User: The target is an SDR family NAD(P)-dependent oxidoreductase from Pentapetalae.

Target sequence: MKCKIPIKSRHVFITGGSSGIGLALAHQAASEGARVSILARSIDKLEEARNYIQLSTGVDVAVFAADVRDYDAVSKAVEDAGPIDVLVVNQGVFVPGSWRSRD

Starting antibody Fv, numbered sequentially along each chain: VH: QVQLVESGGGVVQPGRSLRLSCAASGFTLDNSRMHWVRQAPGKGLEWVAVMNTLLGTIDYVDSVKGRFTISRDNSKNTLYLQMNRLRAEDTAVYYCARAKILLIINGVYDNDDDKAVWGQGTTVTVSS VL: DIQMTQSPSSLSASVGDRVTITCRASQGISDYLGWYQQKPGKAPKRLIYAADDLESGVPSRFSGSGSGTEFTLTISSVQPEDFVTYYCLQTYRNPETFGGGTKVEIK

All structures and outcomes here come from computation rather than measurement.

Does heavy-chain Leu102 to Val with light-chain Tyr92 to Ser make a weaker or stronger partner?

Reply: Weaker, by prediction, so both are dropped. Leu102 packs against target Ile5 and Val86, and Tyr92 against target Arg35. Smaller side chains may cover these poorly, though the variant has no reliable pose to check.

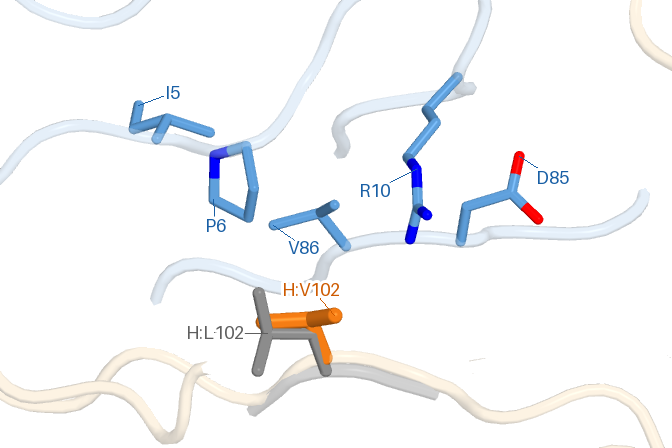
Heavy-chain Leu102 to Val near target Ile5 and Val86, with old side chains gray, new ones orange and target residues blue. Each close-up shows one of several predicted models, with close polar atoms joined by dashes; a bond that most other predictions lack is treated as absent in the text.

User: Summarise the effect of heavy-chain Tyr109 to Phe with light-chain Tyr32 to Gly.

Reply: Predicted binding is essentially unaltered, and neither is kept. Phe109 still meets target Ile5, suggesting the hydroxyl is dispensable. Gly32 gives up contacts with target Arg10, His11 and Arg35 at little apparent cost.

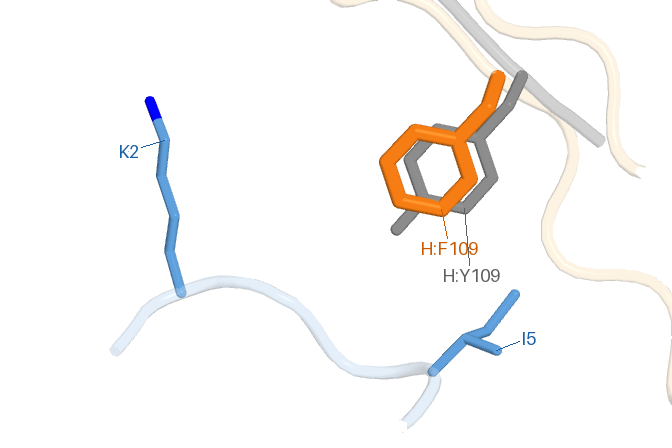
Heavy-chain Tyr109 to Phe near target Lys2 and Ile5.

User: Do heavy-chain Ile58 to Val, Leu102 to Phe and Leu103 to Ile, plus light-chain Tyr32 to Thr, push affinity up or down?

Reply: Neither, in the model, so the start stands. Phe102 preserves the packing and the backbone hydrogen bonds to target Asp85 and Leu87. Ile103 and Thr32 only graze the target, and position 58 stays clear. The pose shifts, and a new salt bridge from light-chain Asp53 to target Lys8 may help offset the losses.

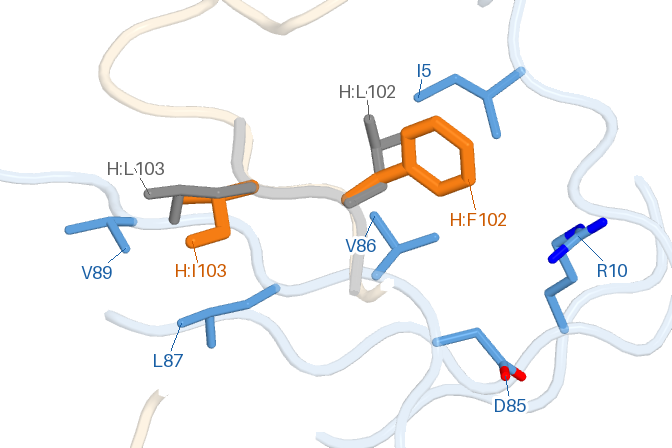
Heavy-chain Leu102 to Phe and Leu103 to Ile near target Ile5, Val86 and Leu87.

User: Is binding tighter or looser with heavy-chain Gly56 to Arg and Ile101 to Asn, plus light-chain Tyr32 to Met and Tyr92 to Gly?

Reply: Much looser, as predicted, with no dependable pose; all are discarded. Position 32 tolerates other substitutions, so suspicion falls on lost Tyr92 packing, bulk beside target Tyr71, or polar Asn101 near target Ile84 and Leu87.

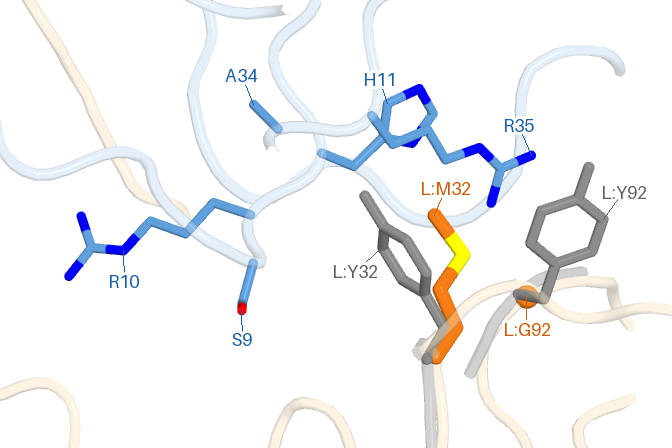
Light-chain Tyr32 to Met and Tyr92 to Gly, overlaid on the earlier pose near target Arg10, His11 and Arg35.

User: Consider heavy-chain Arg33 to Lys with Leu54 to Gly. Does that raise, lower or preserve binding?

Reply: It lowers predicted binding and leaves the pose uncertain, so neither stays. Arg33 forms a salt bridge with target Asp85 and hydrogen-bonds to the Ile84 backbone. Lysine keeps the charge but may not manage both, while glycine cannot replace Leu54's packing on target Leu87.

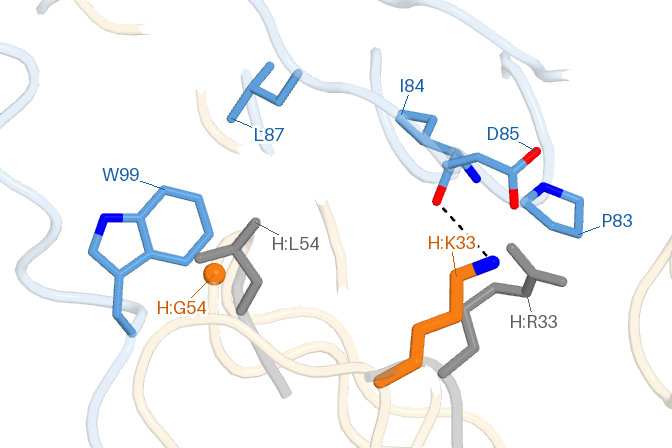
Heavy-chain Arg33 to Lys and Leu54 to Gly near target Ile84, Asp85 and Leu87.

User: Is the target held more firmly with heavy-chain Arg33 to Phe and Leu55 to Ser?

Reply: No, far less firmly in the prediction, and both are rejected. No convincing pose emerges. Phenylalanine cannot pair with target Asp85, and serine probably loses Leu55's hydrophobic contact with target Val78.

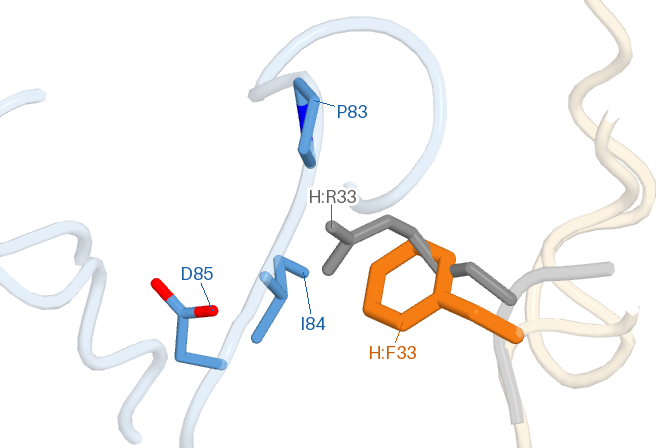
Heavy-chain Arg33 to Phe near target Pro83, Ile84 and Asp85.

User: Does heavy-chain Asp114 to Phe with light-chain Tyr49 to Glu make a weaker or stronger partner?

Reply: Stronger, the model suggests, and this becomes the working design. Neither original residue makes steady target contact. Now Phe114 packs against target Pro6 and Arg10, while Glu49, in the framework, forms a salt bridge with that arginine. Either or both could explain the gain.

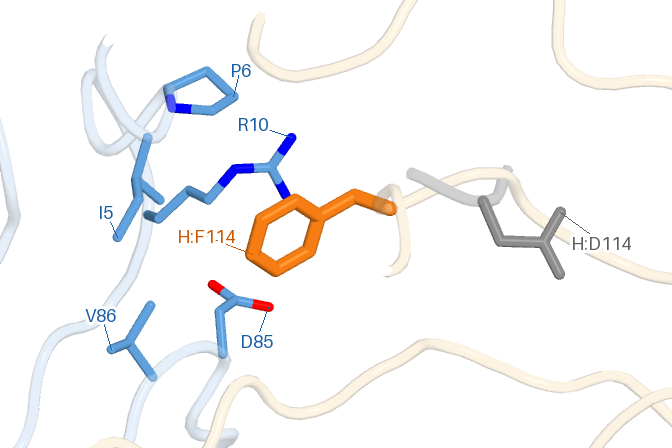
Heavy-chain Asp114 to Phe near target Pro6 and Arg10.

User: What follows from heavy-chain Ile105 to Val with light-chain Glu96 to Tyr?

Reply: Enhanced predicted binding, so both are kept. Val105 remains marginal, brushing target Val89 and Phe94. Tyr96 packs against target Pro83, which glutamate only skims; an aromatic ring plausibly suits proline's nonpolar surface better.

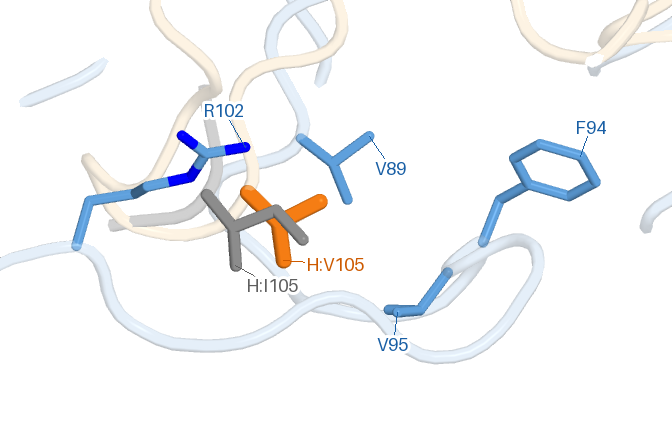
Heavy-chain Ile105 to Val near target Val89 and Phe94.

User: Does affinity go up or down with heavy-chain Thr57 to Asn and light-chain Thr91 to Met?

Reply: Computed affinity hardly moves, and neither is adopted. Asn57 gains hydrogen bonds to target Ser75, but these may merely replace bonds to water. Met91, like threonine, scarcely reaches target Pro83.

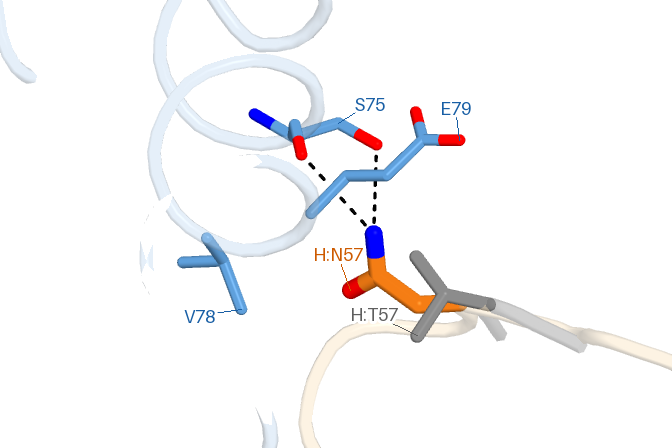
Heavy-chain Thr57 to Asn near target Ser75 and Val78.

User: Against the working design, is heavy-chain Ala99 to Gly with Asp112 to Leu tighter or looser?

Reply: Tighter, by prediction, and both carry forward. Leu112 covers target Ile5 and Pro6, where aspartate has no lasting contact. That hydrophobic match is the likelier cause, although Gly99, clear of the target like alanine, could alter the loop. Heavy-chain Arg33 loses its packing on target Pro83.

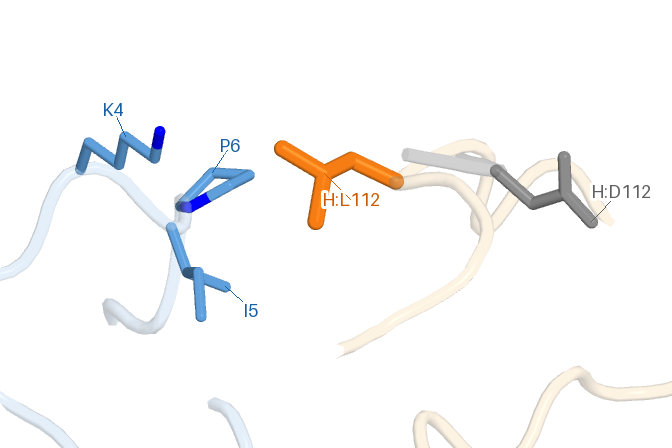
Heavy-chain Asp112 to Leu near target Ile5 and Pro6, with the old binder overlaid on the new pose.

User: Take heavy-chain Leu55 to Ser with Leu112 to Arg. Is binding raised, lowered or preserved?

Reply: Sharply lowered in the model, with no trustworthy pose, so the leucines stay. Polar side chains presumably suit neither target Val78 nor the Ile5 and Pro6 patch. Ser55 again accompanies a large drop, though never alone.

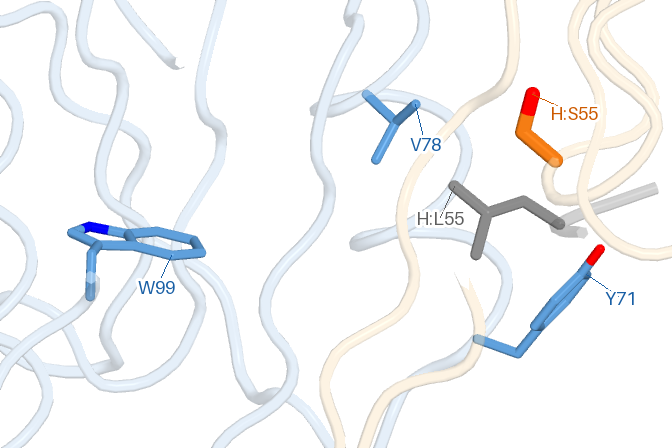
Heavy-chain Leu55 to Ser near target Tyr71, Val78 and Trp99.

User: Do heavy-chain Lys100 to Tyr, Ile104 to Ala, Asn106 to Asp and Phe114 to Leu give a firmer hold?

Reply: No, a far weaker one is expected, and none is kept. Ile104 and Asn106 pair backbone to backbone with the target strand at Leu87 and Val89. Alanine would strip away Ile104's packing on target Ile5, Val86 and Val88. Changes beside target Asp85, Gln91 and Arg10 may also contribute, but the pose is unresolved.

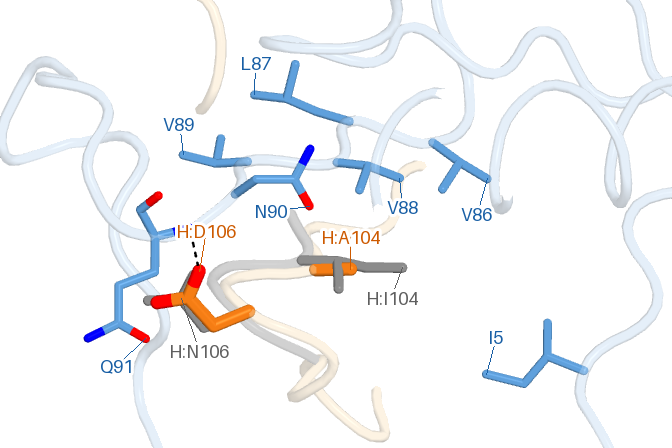
Heavy-chain Ile104 to Ala and Asn106 to Asp along target Val86 through Gln91.

User: Is the variant with heavy-chain Asn106 to Pro and Phe114 to Asp weaker or stronger?

Reply: Much weaker, as modelled, without a credible pose; both are dropped. Proline lacks a backbone NH and could disrupt pairing with target Val89. Asp114 removes the ring lying against target Arg10.

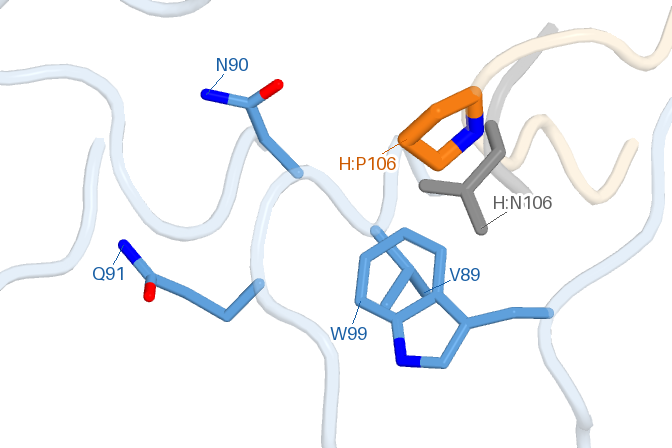
Heavy-chain Asn106 to Pro near target Val89 and Gln91.

User: Summarise heavy-chain Leu54 to Val and Ala116 to Pro, with light-chain Ser30 to Arg and Tyr32 to Thr.

Reply: Predicted binding improves, and all four join the working design. Position 54 trades target Leu87 for Phe94. Arg30 adds packing against target Arg35 despite their like charges, perhaps replacing what Tyr32 supplies there. Thr32 only brushes target Ser9, and position 116 remains out of contact. The credit cannot be divided.

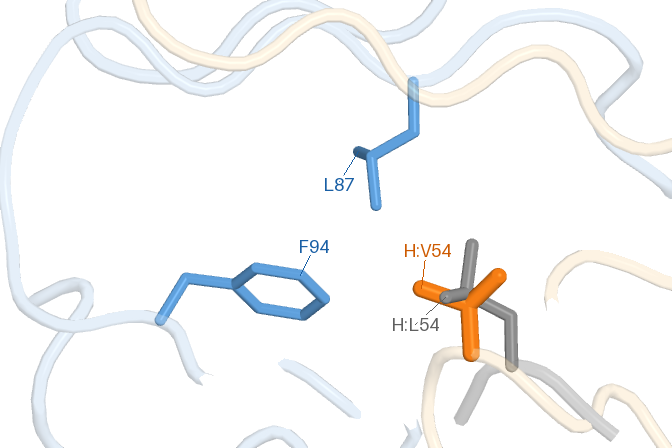
Heavy-chain Leu54 to Val near target Leu87 and Phe94.

User: Do heavy-chain Thr53 to Tyr and light-chain Glu49 to Tyr move affinity up or down?

Reply: Far down, by computation, so neither stays. Tyr49 forfeits the salt bridge to target Arg10. Tyr53, like threonine, just grazes the target near Gly97, and heavy-chain Leu55 loses its backbone hydrogen bond to target Tyr71. Both losses may matter.

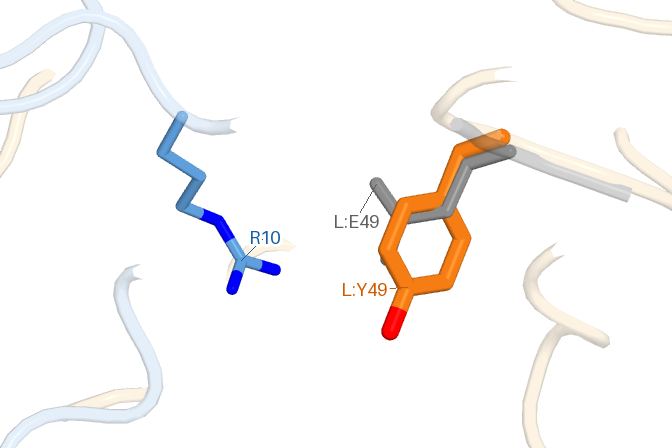
Light-chain Glu49 to Tyr beside target Arg10.

User: Is binding tighter or looser with heavy-chain Asn52 to Leu and Tyr109 to Asp, plus light-chain Ala50 to Leu and Tyr92 to Glu?

Reply: Far looser in the prediction, and all are rejected. Glu92 gains a salt bridge to target Arg35 and Leu50 packs on target Ser9, while position 52 stays peripheral. However, Asp109 abandons target Ile5, and position 92 loses its ring. That lost packing may outweigh the gains.

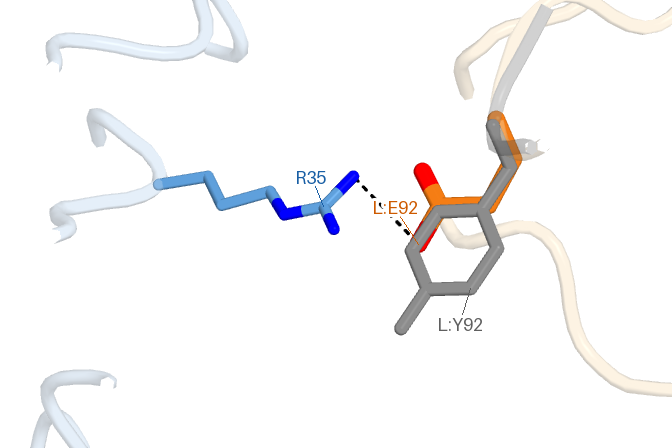
Light-chain Tyr92 to Glu beside target Arg35.

User: Consider heavy-chain Ile101 to Phe with Leu103 to Gln. Does binding rise, fall or hold?

Reply: Predicted binding falls steeply, so the working design stands. Phe101 packs more closely on target Ile84, Asp85 and Leu87, but polar Gln103 keeps only Leu87 and loses Phe94. Heavy-chain Leu55 and Thr57 lose contacts too, and Lys100 nears the like-charged target Arg10, suggesting a disturbed fit.

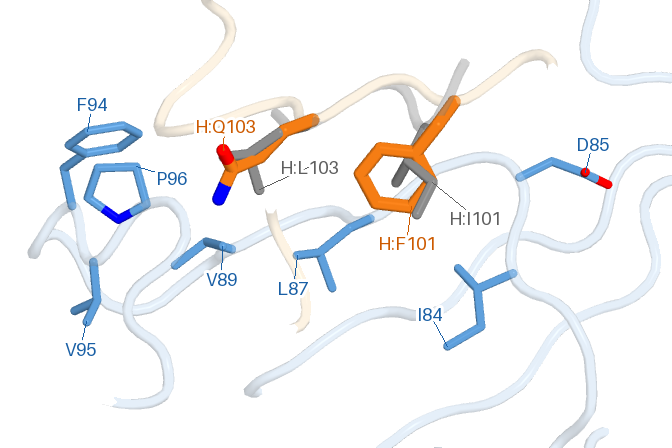
Heavy-chain Ile101 to Phe and Leu103 to Gln near target Ile84, Leu87 and Phe94.

User: Which design is best overall, and what does this target want?

Reply: The working design, with a confidently modelled interface and far better predicted binding than the start: VH: QVQLVESGGGVVQPGRSLRLSCAASGFTLDNSRMHWVRQAPGKGLEWVAVMNTVLGTIDYVDSVKGRFTISRDNSKNTLYLQMNRLRAEDTAVYYCARGKILLIVNGVYDNLDFKPVWGQGTTVTVSS VL: DIQMTQSPSSLSASVGDRVTITCRASQGIRDTLGWYQQKPGKAPKRLIEAADDLESGVPSRFSGSGSGTEFTLTISSVQPEDFVTYYCLQTYRNPYTFGGGTKVEIK

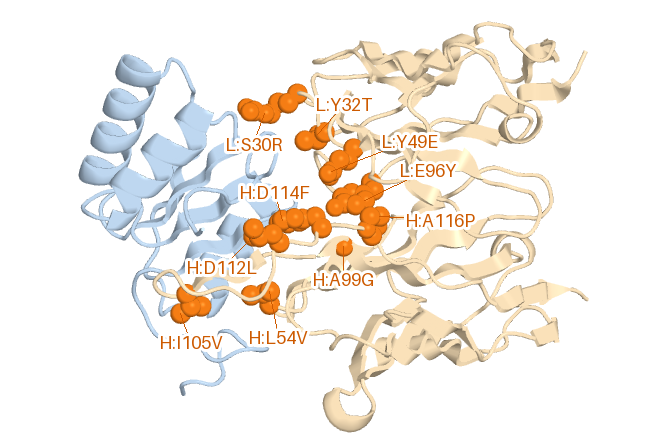
The final complex, with the target pale blue, the binder pale orange and side chains differing from the start as orange spheres.

The predictions favor heavy-chain Leu102, Ile104 and Asn106 pairing by backbone with the target from Asp85 to Val89. Around that core, they favor hydrophobic heavy-chain residues: 102 and 104 against target Val86, 54 and 103 against Phe94, 55 against Val78, and 109 and 112 against Ile5.

Heavy-chain Arg33 complements target Asp85, while light-chain Glu49 and heavy-chain Phe114 offer target Arg10 an acid and a ring. Light-chain tyrosines 92 and 96 suit target Arg35 and Pro83, whereas light-chain position 32 appears permissive.

Since every variant combines mutations, individual roles remain inferences. The predictions argue against polar residues on the hydrophobic patches, shrinking the core side chains, proline in the paired strand, and giving up either salt bridge.